A phenylalanine sits in a loop just ahead of the Cys-Pro-Tyr-Cys motif of our target, glutaredoxin. The binder is an antibody Fv.

Target sequence: MAKVEIYTTPFCPYCERAKALLARKGIAFEEKDAPHGSQARRDAIERSGGRTTVPQIFIDGRAVGGSDDLAALERAGKLDALLTGQSGSP

Starting design: VH: QITLKESGPTLVKPTQTLTLTCTFSGFSLSTSGPGVSWIRQPPGKALEWLASIFFFGYTLNNPSLKSRLTVTKDTSKNQVVLTMTNMDPVDTATYYCARIPDDGSSDLVFAVWGQGTLVTVSS VL: DIQMTQSPSSLSTSVGDRVTITCRASQGIYKELAWYQQKPGKAPKLLIYAADKLQSGVASRFSGSGSGTDFTFTISSLQPEDVATYFCQQAYKIPITFGQGTKLEIK

Predicted starting complex, target first:
């Protein structure tokens, strides 16, 4: 199973939607509290290549994007392969 | 242009249930994100956040009032409804509904407010 | 609950003066703080969010700064239309809480 990390804040509706999707697939994830002004927020911006919003989702260290990006992968039938680590990249 | 307006009774007796409706335009909770909040202000006192409801039905309630509050939405009517049970004179306040913006932030801030409605709780 | 304490409670000053209002949180809230203006009989208006970001359509004479527990709101040059009560709001933990306000008057 892939390592999933999600940067969030306490009052984030899109974060709740993304977490609900992951939970429906039975995927454990590491949630990182990233309020404005935190080091975690700066880390999320750097790792995502400049995205300033939450959630920011990483699967096996690769930036997936936010809640809409995660949902788009699911609609395209591509999310399961990423979560099982079968999408592959060196 | 986003607008919100509170409607409902202005006088309520102790123990009665208050129902307030927020009618809004310029956004839709079925096709747009974040949400709407209810906030009240007792005369001469600080604002108090009551509850928020978001575009996909997620809600947050003030823990001190949790058992008394219900917030629902009717997206076809662009309305959010606050129900507050067992009203008491200390609940006398101006009640506002406000827009939580859909800007990709996660801040629970209130970007646009209704004009407010004064609810007096008195025997 | 996170308590928000504002200082001063009221302030009287002249048009053109620099106005400074402070807000202290009872625990760290990073930059999860907003500032509002409320004129008598009117609904509040959001001025500043995320401690230092200016809301769209708000005059540039308004600014905010701070992080953690200590925050400052500034009006660079007071205008007659700025007579109002100003208050802060933390956006870090439930329940969302507000400062008690600072009443600003022109003498």
């Amino acid at each position: 199973m892939a390592k999933v990390e999600i940067y969030t804040t306490p009052f984030c509706p899109y974060c709740e939607r993304a977490k609900a999707l992951l939970a429906r697939k039975g995927i454990a994830f590491e949630e990182k509290d990233a309020p404005h002004g935190s080091q975690a927020r700066r880390d999320a911006i750097e790792r995502s290549g400049g995205r300033t919003t939450v959630p920011q989702i990483f699967i096996d260290g690769r930036a997936v994007g936010g809640s809409d990006d995660l949902a788009a992968l699911e609609r395209a039938g591509k999310l399961d392969a990423l979560l099982t680590g079968q999408s592959g990249s060196p | 242009q986003i607008t919100l307006k509170e409607s409902g009774p202005t006088l309520v007796k102790p123990t009665q249930t208050l129902t307030l409706t927020c009618t809004f335009s310029g956004f839709s909770l079925s096709t747009s994100g974040p949400g709407v909040s209810w906030i009240r202000q007792p005369p001469g006192k600080a604002l108090e956040w009551l509850a928020s409801i978001f575009f996909f039905g997620y809600t947050l309630n003030n823990p001190s009032l949790k058992s008394r509050l219900t917030v629902t939405k009717d997206t076809s009517k662009n309305q959010v409804v606050l129900t507050m049970t067992n009203m008491d004179p200390v609940d006398t306040a101006t009640y506002y509904c406000a827009r939580i913006p859909d800007d990709g932030s996660s801040d629970l801030v209130f970007a646009v407010w209704g004009q407010g409605t004064l609810v007096t709780v008195s025997s | 609950d996170i308590q928000m304490t504002q200082s001063p409670s009221s302030l009287s000053t002249s048009v053109g003066d620099r106005v400074t209002i402070t807000c202290r949180a009872s625990q760290g809230i990073y930059k999860e703080l907003a500032w509002y203006q409320q004129k008598p009989g009117k609904a509040p208006k959001l001025l500043i969010y995320a401690a230092d970001k200016l809301q769209s359509g708000v005059a540039s004479r308004f600014s905010g700064s701070g992080s953690g527990t200590d925050f400052t709101f500034t009006i660079s040059s007071l205008q007659p239309e700025d007579v109002a009560t100003y208050f802060c709001q933390q956006a870090y933990k439930i329940p969302i809480t507000f400062g008690q306000g600072t009443k600003l008057e022109i003498k």

All structures here are modelled, and every verdict on binding is a prediction drawn from them, not a measurement. Binder residues carry H: for the heavy chain or L: for the light chain and are numbered sequentially along each; target residues have no prefix. Each trial edits the working design, the best so far, and is compared with it.

With H:S105E, affinity for the target will probably increase. The starting design has no reliable placement on the target, whereas this variant settles with the new CDR-H3 glutamate making a backbone hydrogen bond to His36. A backbone bond does not by itself explain why glutamate is preferred to serine. The edit enters the working design.

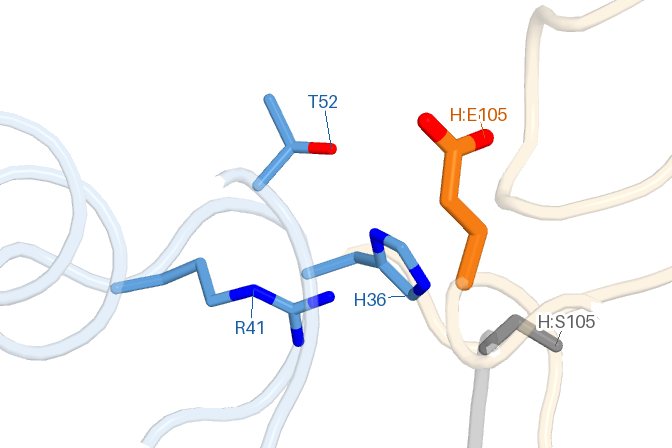
H:S105E beside His36, Arg41 and Thr52, with the old side chain gray, the new one orange and target residues blue. In every panel, a dashed line is a polar contact in that particular model; only those that persist from model to model count as bonds in the text.

Set against the working design, H:F54E + H:G104A is predicted to bind far more weakly. H:Phe54 in CDR-H2 rests on Pro13, and H:Gly104 grazes Thr53 and Val54; after the edits, the model finds no convincing arrangement. A carboxylate is a poor partner for a proline ring, and an added methyl may crowd CDR-H3, so either edit could be responsible. Neither is kept.

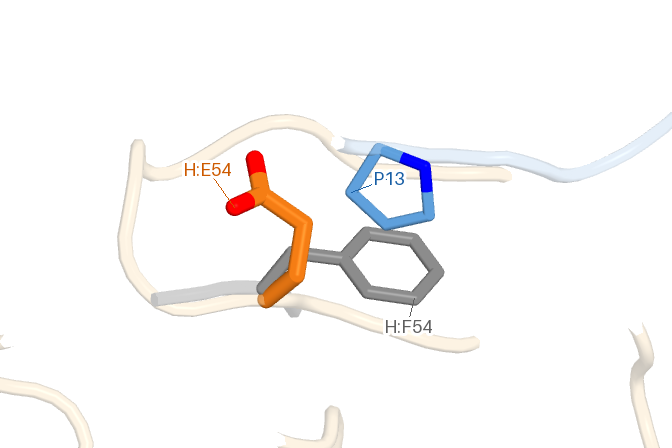
H:F54E beside the target's Pro13.

The expected effect of H:F55E + L:K31S on affinity is beneficial. H:Phe55 lies against Tyr14 and Arg17, and the glutamate replacing it forms a salt bridge with Arg17. L:Ser31 loses the lysine's contact with Gly37 but retains its packing and main-chain hydrogen bond with His36. Elsewhere, H:Gly104 gains a backbone-to-backbone bond with Val54 and H:Glu105 a hydrogen bond to Thr52, while H:Pro34 and H:Asp102 let go of Tyr14. Charge pairing plausibly helps, though the edits cannot be judged separately. Both are carried forward.

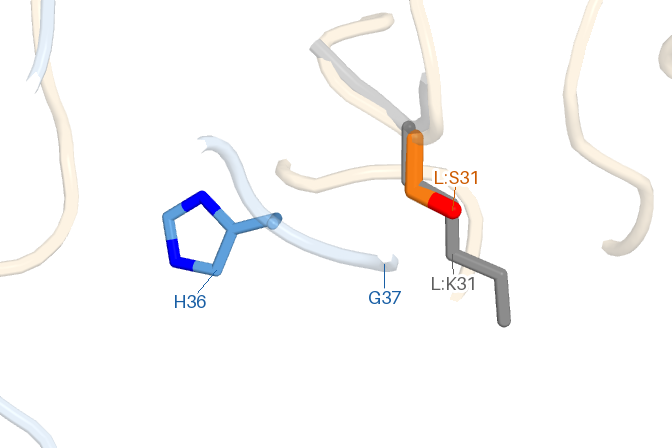
L:K31S with His36 and Gly37 of the target.

L:A50L + L:Y92F is likely a large setback. L:Ala50 sits against His36, while L:Tyr92 touches Pro10 and Pro35 and hydrogen-bonds to Asp33. The variant has no dependable placement. Leucine may be too big for the space beside His36, and phenylalanine lacks the hydroxyl to offer Asp33. The working design stands.

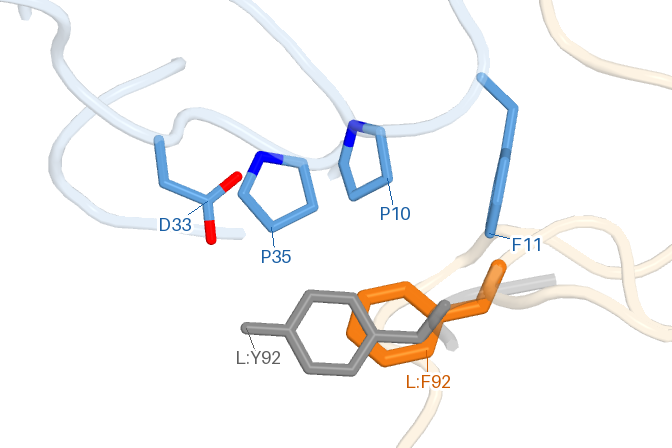
L:Y92F among the target's Pro10, Phe11, Asp33 and Pro35.

With H:S32R + H:S106G, predicted affinity rises sharply. Neither serine has a lasting contact with the target. H:Arg32 in CDR-H1 now reaches Tyr14 and forms a salt bridge with Asp68, despite coming near the similarly charged Arg17, and H:Gly106 brushes Thr9, Phe11 and Val54. The backbone bond of H:Glu105 moves from His36 to Arg41, and His36 gains a hydrogen bond from H:Asp107 while losing one from L:Glu32. The benefit may come from arginine's reach, from glycine letting the loop settle closer, or from both. We keep the pair.

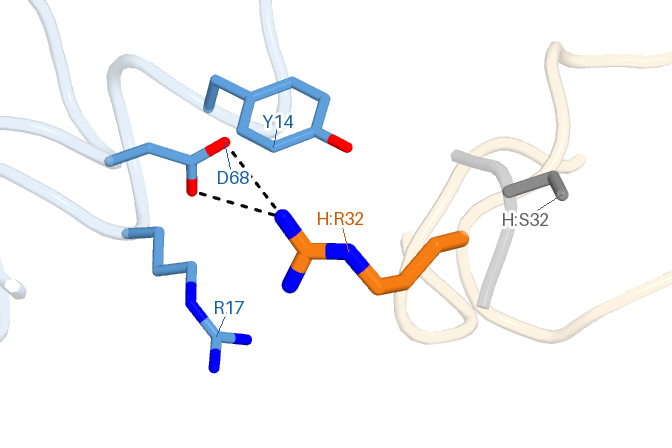
H:S32R with the target's Tyr14, Arg17 and Asp68.

Compared with the working design, H:L60R + H:D107M is modelled as binding more tightly. H:Leu60 leans on Phe11; arginine instead hydrogen-bonds to the Pro10 backbone and pairs with Glu16, a good use of a long, positive donor. H:Met107 trades the aspartate's hydrogen bond to His36 for packing against that residue. Neighbors appear to take over the vacated roles, as H:Phe54 picks up Phe11 and H:Glu105 leaves Thr52 to hydrogen-bond with His36. H:Gly106 also gains a backbone bond to Thr9. Both edits are adopted.

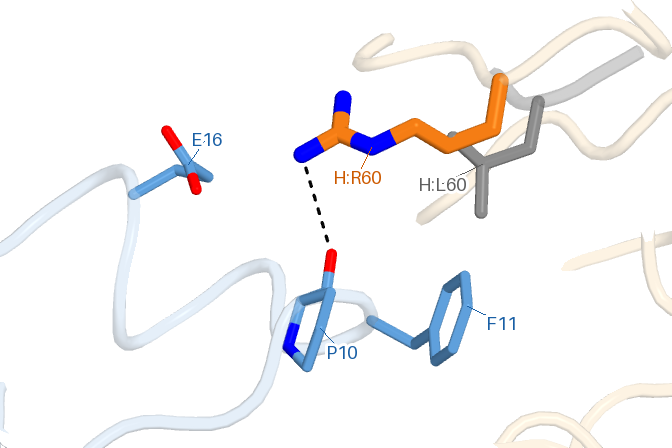
H:L60R with the target's Pro10, Phe11 and Glu16.

The predicted effect of H:G106Q + L:Y30F is detrimental. Glutamine loses the glycine's bond to Thr9 and only skims His36. L:Phe30 holds Pro35 and Ser38 but not the tyrosine's contact with Gly37. In CDR-H2, H:Tyr58 comes off Pro13 and H:Arg60 loses its bond to Pro10, suggesting that the disturbance spreads. The pair is dropped.

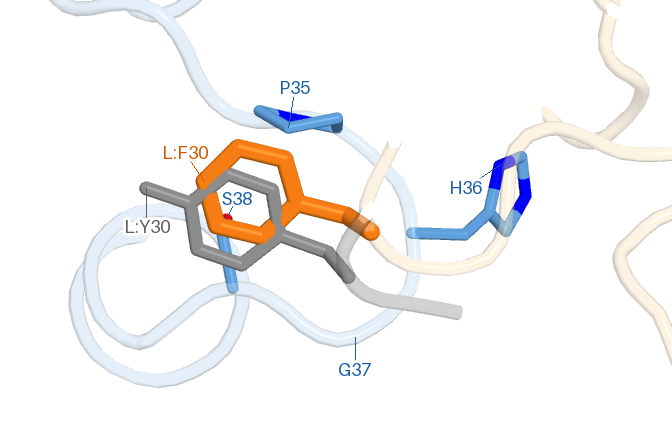
L:Y30F along the target loop from Pro35 to Ser38.

H:E55M + H:G106Y is likely a setback. In the working design, H:Glu55 now lies on Pro13 and Tyr14 and hydrogen-bonds to Tyr14; methionine preserves only the packing. H:Tyr106 reaches Cys12, Pro13 and Tyr14 but gives up the Thr9 bond, and H:Glu105 exchanges its backbone bond to Arg41 for contact with Thr52. The added packing apparently fails to repay the lost bonds, and neither edit stays.

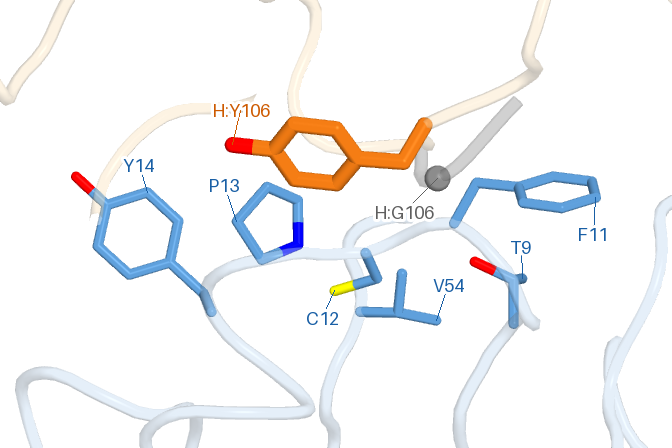
H:G106Y with the target's Thr9, Cys12, Pro13 and Tyr14.

With H:Y58F + H:G106Y, affinity will probably decrease. H:Phe58 retains the tyrosine's contacts with Pro13 and Glu16 and adds Phe11. H:Tyr106 lies against Phe11, Cys12 and Pro13, and again the CDR-H3 backbone bonds to Thr9 and Arg41 disappear. That repetition casts suspicion on H:G106Y, although it is not tested alone. The working design is unchanged.

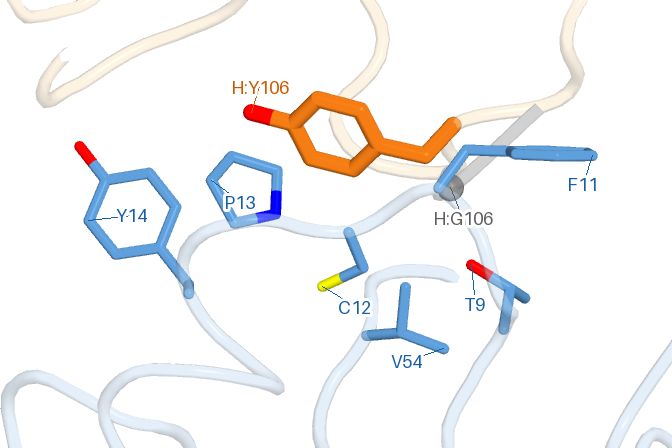
H:G106Y with the target's Thr9, Phe11, Cys12 and Pro13.

Next to the working design, H:L108W is predicted to bind more weakly. H:Leu108 rests on Phe11, and tryptophan does so too while adding a hydrogen bond to its backbone. H:Glu105 gains Thr52 and L:Tyr92 gains Pro10. However, H:Phe54 loses Phe11, and both H:Glu55 and H:Phe56 lose Pro13. The bulky indole seems to displace CDR-H2, so that a local gain costs more elsewhere. Leucine stays.

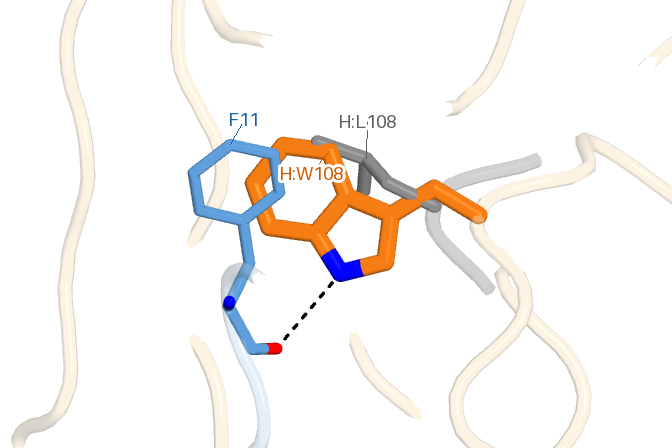
H:L108W beside the target's Phe11.

The expected effect of L:Y30R is strongly detrimental. This CDR-L1 tyrosine covers Pro35, Gly37 and Ser38, whereas arginine touches only Pro35. Across the interface, H:Glu55 leaves Pro13 and the salt bridge between H:Arg60 and Glu16 breaks. A flat ring probably supports this target loop, and with it the whole orientation, better than a flexible charged chain does. We retain tyrosine.

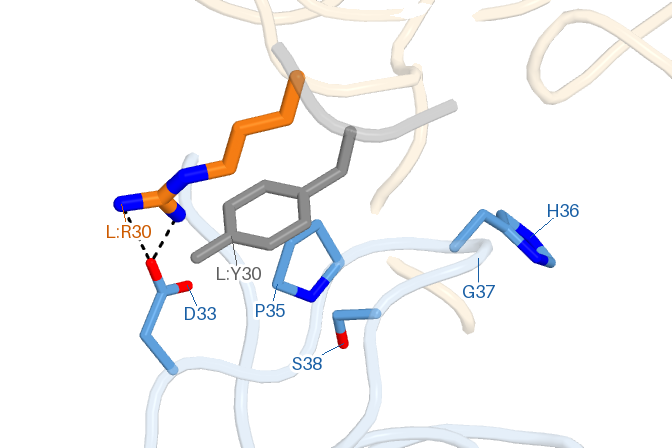
L:Y30R with the target's Asp33, Pro35, His36, Gly37 and Ser38.

L:I94V is likely a wash. Isoleucine and valine both contact Phe11 from CDR-L3, so the extra carbon appears to matter little. With no predicted gain, the working design keeps isoleucine.

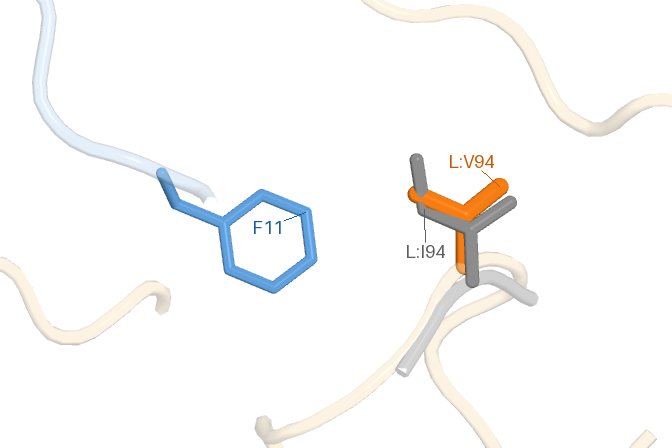
L:I94V beside the target's Phe11.

With H:E55K + H:F56L, affinity is expected to fall. Both original residues lie on Pro13 and Tyr14, with H:Glu55 bonding to Tyr14 and H:Phe56 also reaching Arg17. Neither replacement holds a stable contact. Lysine may be repelled by Arg17, and leucine may be too small to span the patch. H:Phe54 also loses Phe11, H:Arg60 loses Glu16 and L:Tyr30 loses Gly37. Both edits are discarded.

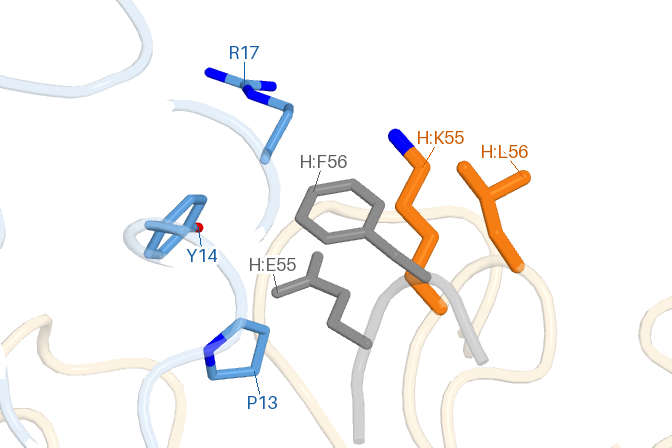
H:E55K + H:F56L with the target's Pro13, Tyr14 and Arg17.

Against the working design, H:R60I + H:G106M is computed to bind far more weakly. Isoleucine touches Phe11 but cannot reproduce the arginine's bonds to Pro10 and Glu16. Methionine forfeits the Thr9 bond and merely grazes His36. H:Ile100 and H:Asp102 move onto Pro13 and Tyr14 respectively, while H:Phe56 loses both and H:Glu55 loses Pro13. Removing polar anchors from two loops at once seems to let the binder shift. Neither edit is kept.

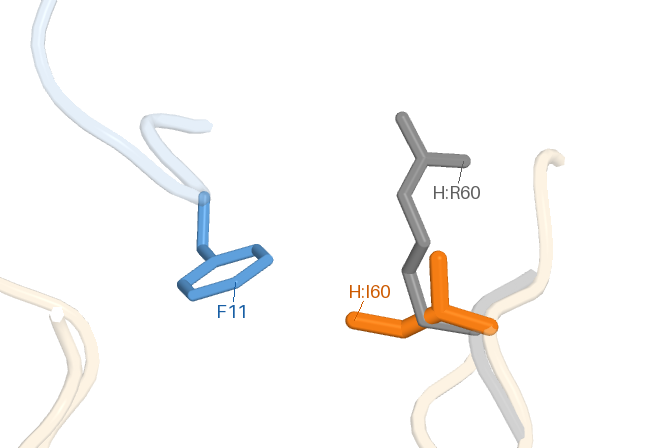
H:R60I beside the target's Phe11, with the old binder laid onto the new pose.

The predicted effect of H:R32S + H:G106Y is unfavorable. By now H:Arg32 has no persistent target contact, and serine has none either. H:Tyr106 spreads from Phe11 to Tyr14 and H:Glu105 gains Thr52, but the backbone bonds to Thr9 and Arg41 go, as does the salt bridge from H:Arg60 to Glu16. The contacts point to the loss of glycine, without excluding an indirect role for H:Arg32. The working design stands.

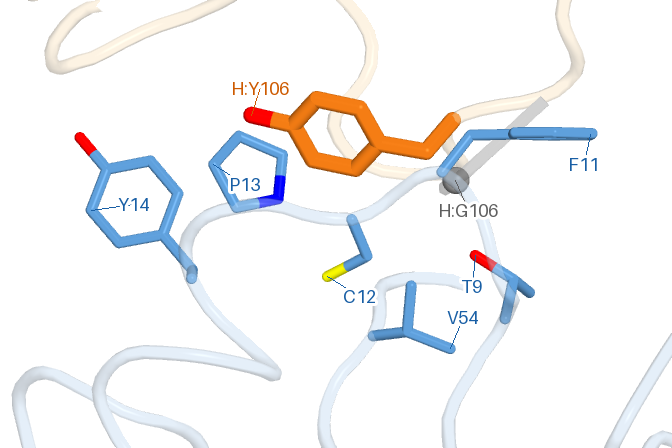
H:G106Y with the target's Thr9, Val54 and the stretch from Phe11 to Tyr14.

H:Y58K + H:E105Y is likely a major setback. H:Tyr58 lies across Pro13 and Glu16. Lysine gives up that packing and pairs with Glu16, but H:Arg60 loses its own salt bridge there, so the bridge simply changes hands. H:Tyr105 keeps the backbone bond to Arg41 and loses the glutamate's hydrogen bond to His36. A new contact between H:Asp102 and Tyr14 apparently cannot compensate, and we leave both edits behind.

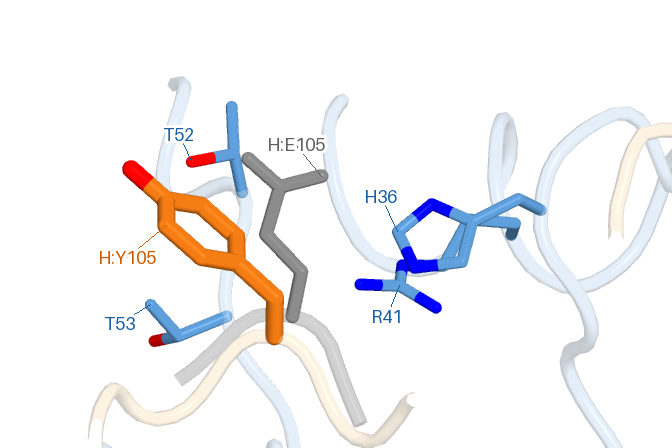
H:E105Y with the target's His36, Arg41, Thr52 and Thr53.

With H:G106S + H:M107V, affinity will probably decrease. Serine loses the Thr9 bond and finds no lasting partner, while valine abandons the methionine's hold on His36 and just brushes Phe11, Cys12 and Pro13. Some packing on Pro10 and Phe11 appears elsewhere, but H:Arg60 loses its bonds to Pro10 and Glu16, and H:Glu105 its bond to Arg41. Even serine may distort this turn, or the branched valine may do so. The pair is not taken up.

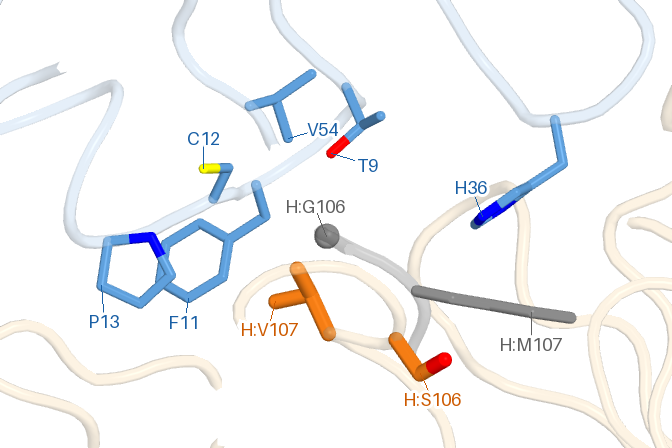
H:G106S + H:M107V with the target's Thr9, Phe11, Cys12, Pro13 and His36.

The H:L108M + L:Y92R variant and the working design are predicted to bind about equally. Methionine rests on Phe11 as leucine does. L:Arg92 keeps the tyrosine's contact with Pro35 and adds a salt bridge to Asp33. The cost of removing water from those charges may cancel the benefit, or the edits may offset each other. Neither is adopted.

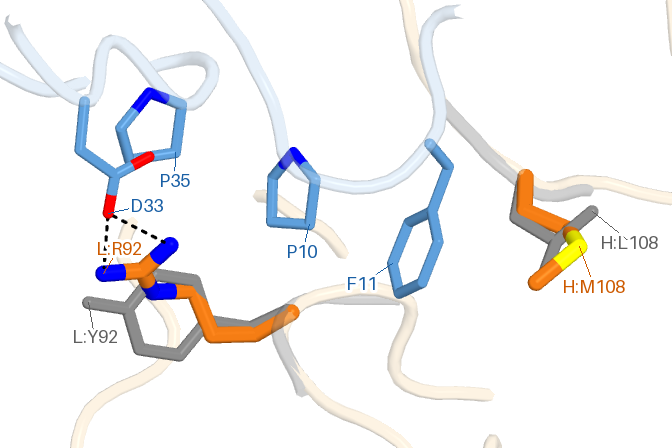
H:L108M + L:Y92R with the target's Pro10, Phe11, Asp33 and Pro35.

The best design overall is therefore H:S32R + H:F55E + H:L60R + H:S105E + H:S106G + H:D107M + L:K31S. It has a confidently modelled interface and is predicted to bind far better than the start.

Final design: VH: QITLKESGPTLVKPTQTLTLTCTFSGFSLSTRGPGVSWIRQPPGKALEWLASIFEFGYTRNNPSLKSRLTVTKDTSKNQVVLTMTNMDPVDTATYYCARIPDDGEGMLVFAVWGQGTLVTVSS VL: DIQMTQSPSSLSTSVGDRVTITCRASQGIYSELAWYQQKPGKAPKLLIYAADKLQSGVASRFSGSGSGTDFTFTISSLQPEDVATYFCQQAYKIPITFGQGTKLEIK

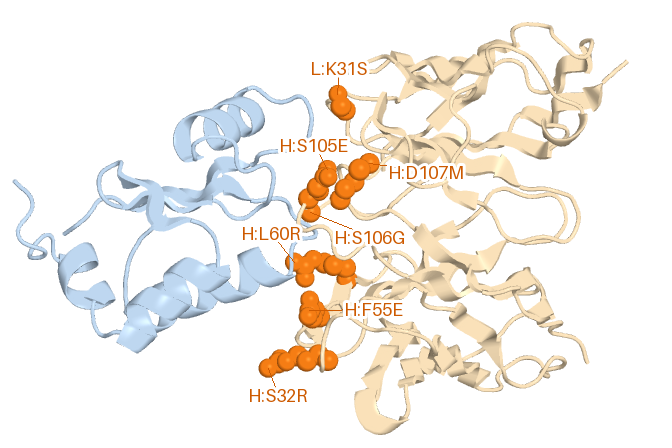
The whole final complex, with the target pale blue, the binder pale orange and side chains that differ from the start as orange spheres.

For this target, the predictions favor nonpolar cover over Phe11, Pro13 and Tyr14, bordered by polar partners. H:Phe54, H:Leu108, L:Ile94 and L:Ile96 surround Phe11, where modest aliphatic exchanges appear tolerated. The rings of H:Phe54, H:Phe56 and H:Tyr58 gather on Pro13. Beside them, the favored residues are a hydrogen-bonding acid at H:55, near Tyr14 and Arg17, and arginine at H:60, serving both Glu16 and the Pro10 backbone.

Around His36, the models favor an aromatic ring at L:30 along the target loop, small residues at L:31 and L:50, hydrogen bonds from L:Glu32 and H:Glu105, and flexible packing from H:Met107. CDR-H3 works largely through its backbone, with H:Gly104, H:Glu105 and H:Gly106 bonding to Val54, Arg41 and Thr9 respectively. Every variant that replaces either glycine fares worse, though each carries a second edit.

The predictions thus argue against side chains at those glycines, tryptophan at H:108, and charged replacements for the rings at L:30 and, less certainly, H:54 and H:58. Above all, they disfavor a new contact that comes at the expense of the CDR-H3 backbone bonds or of CDR-H2's hold on Pro13 and Glu16.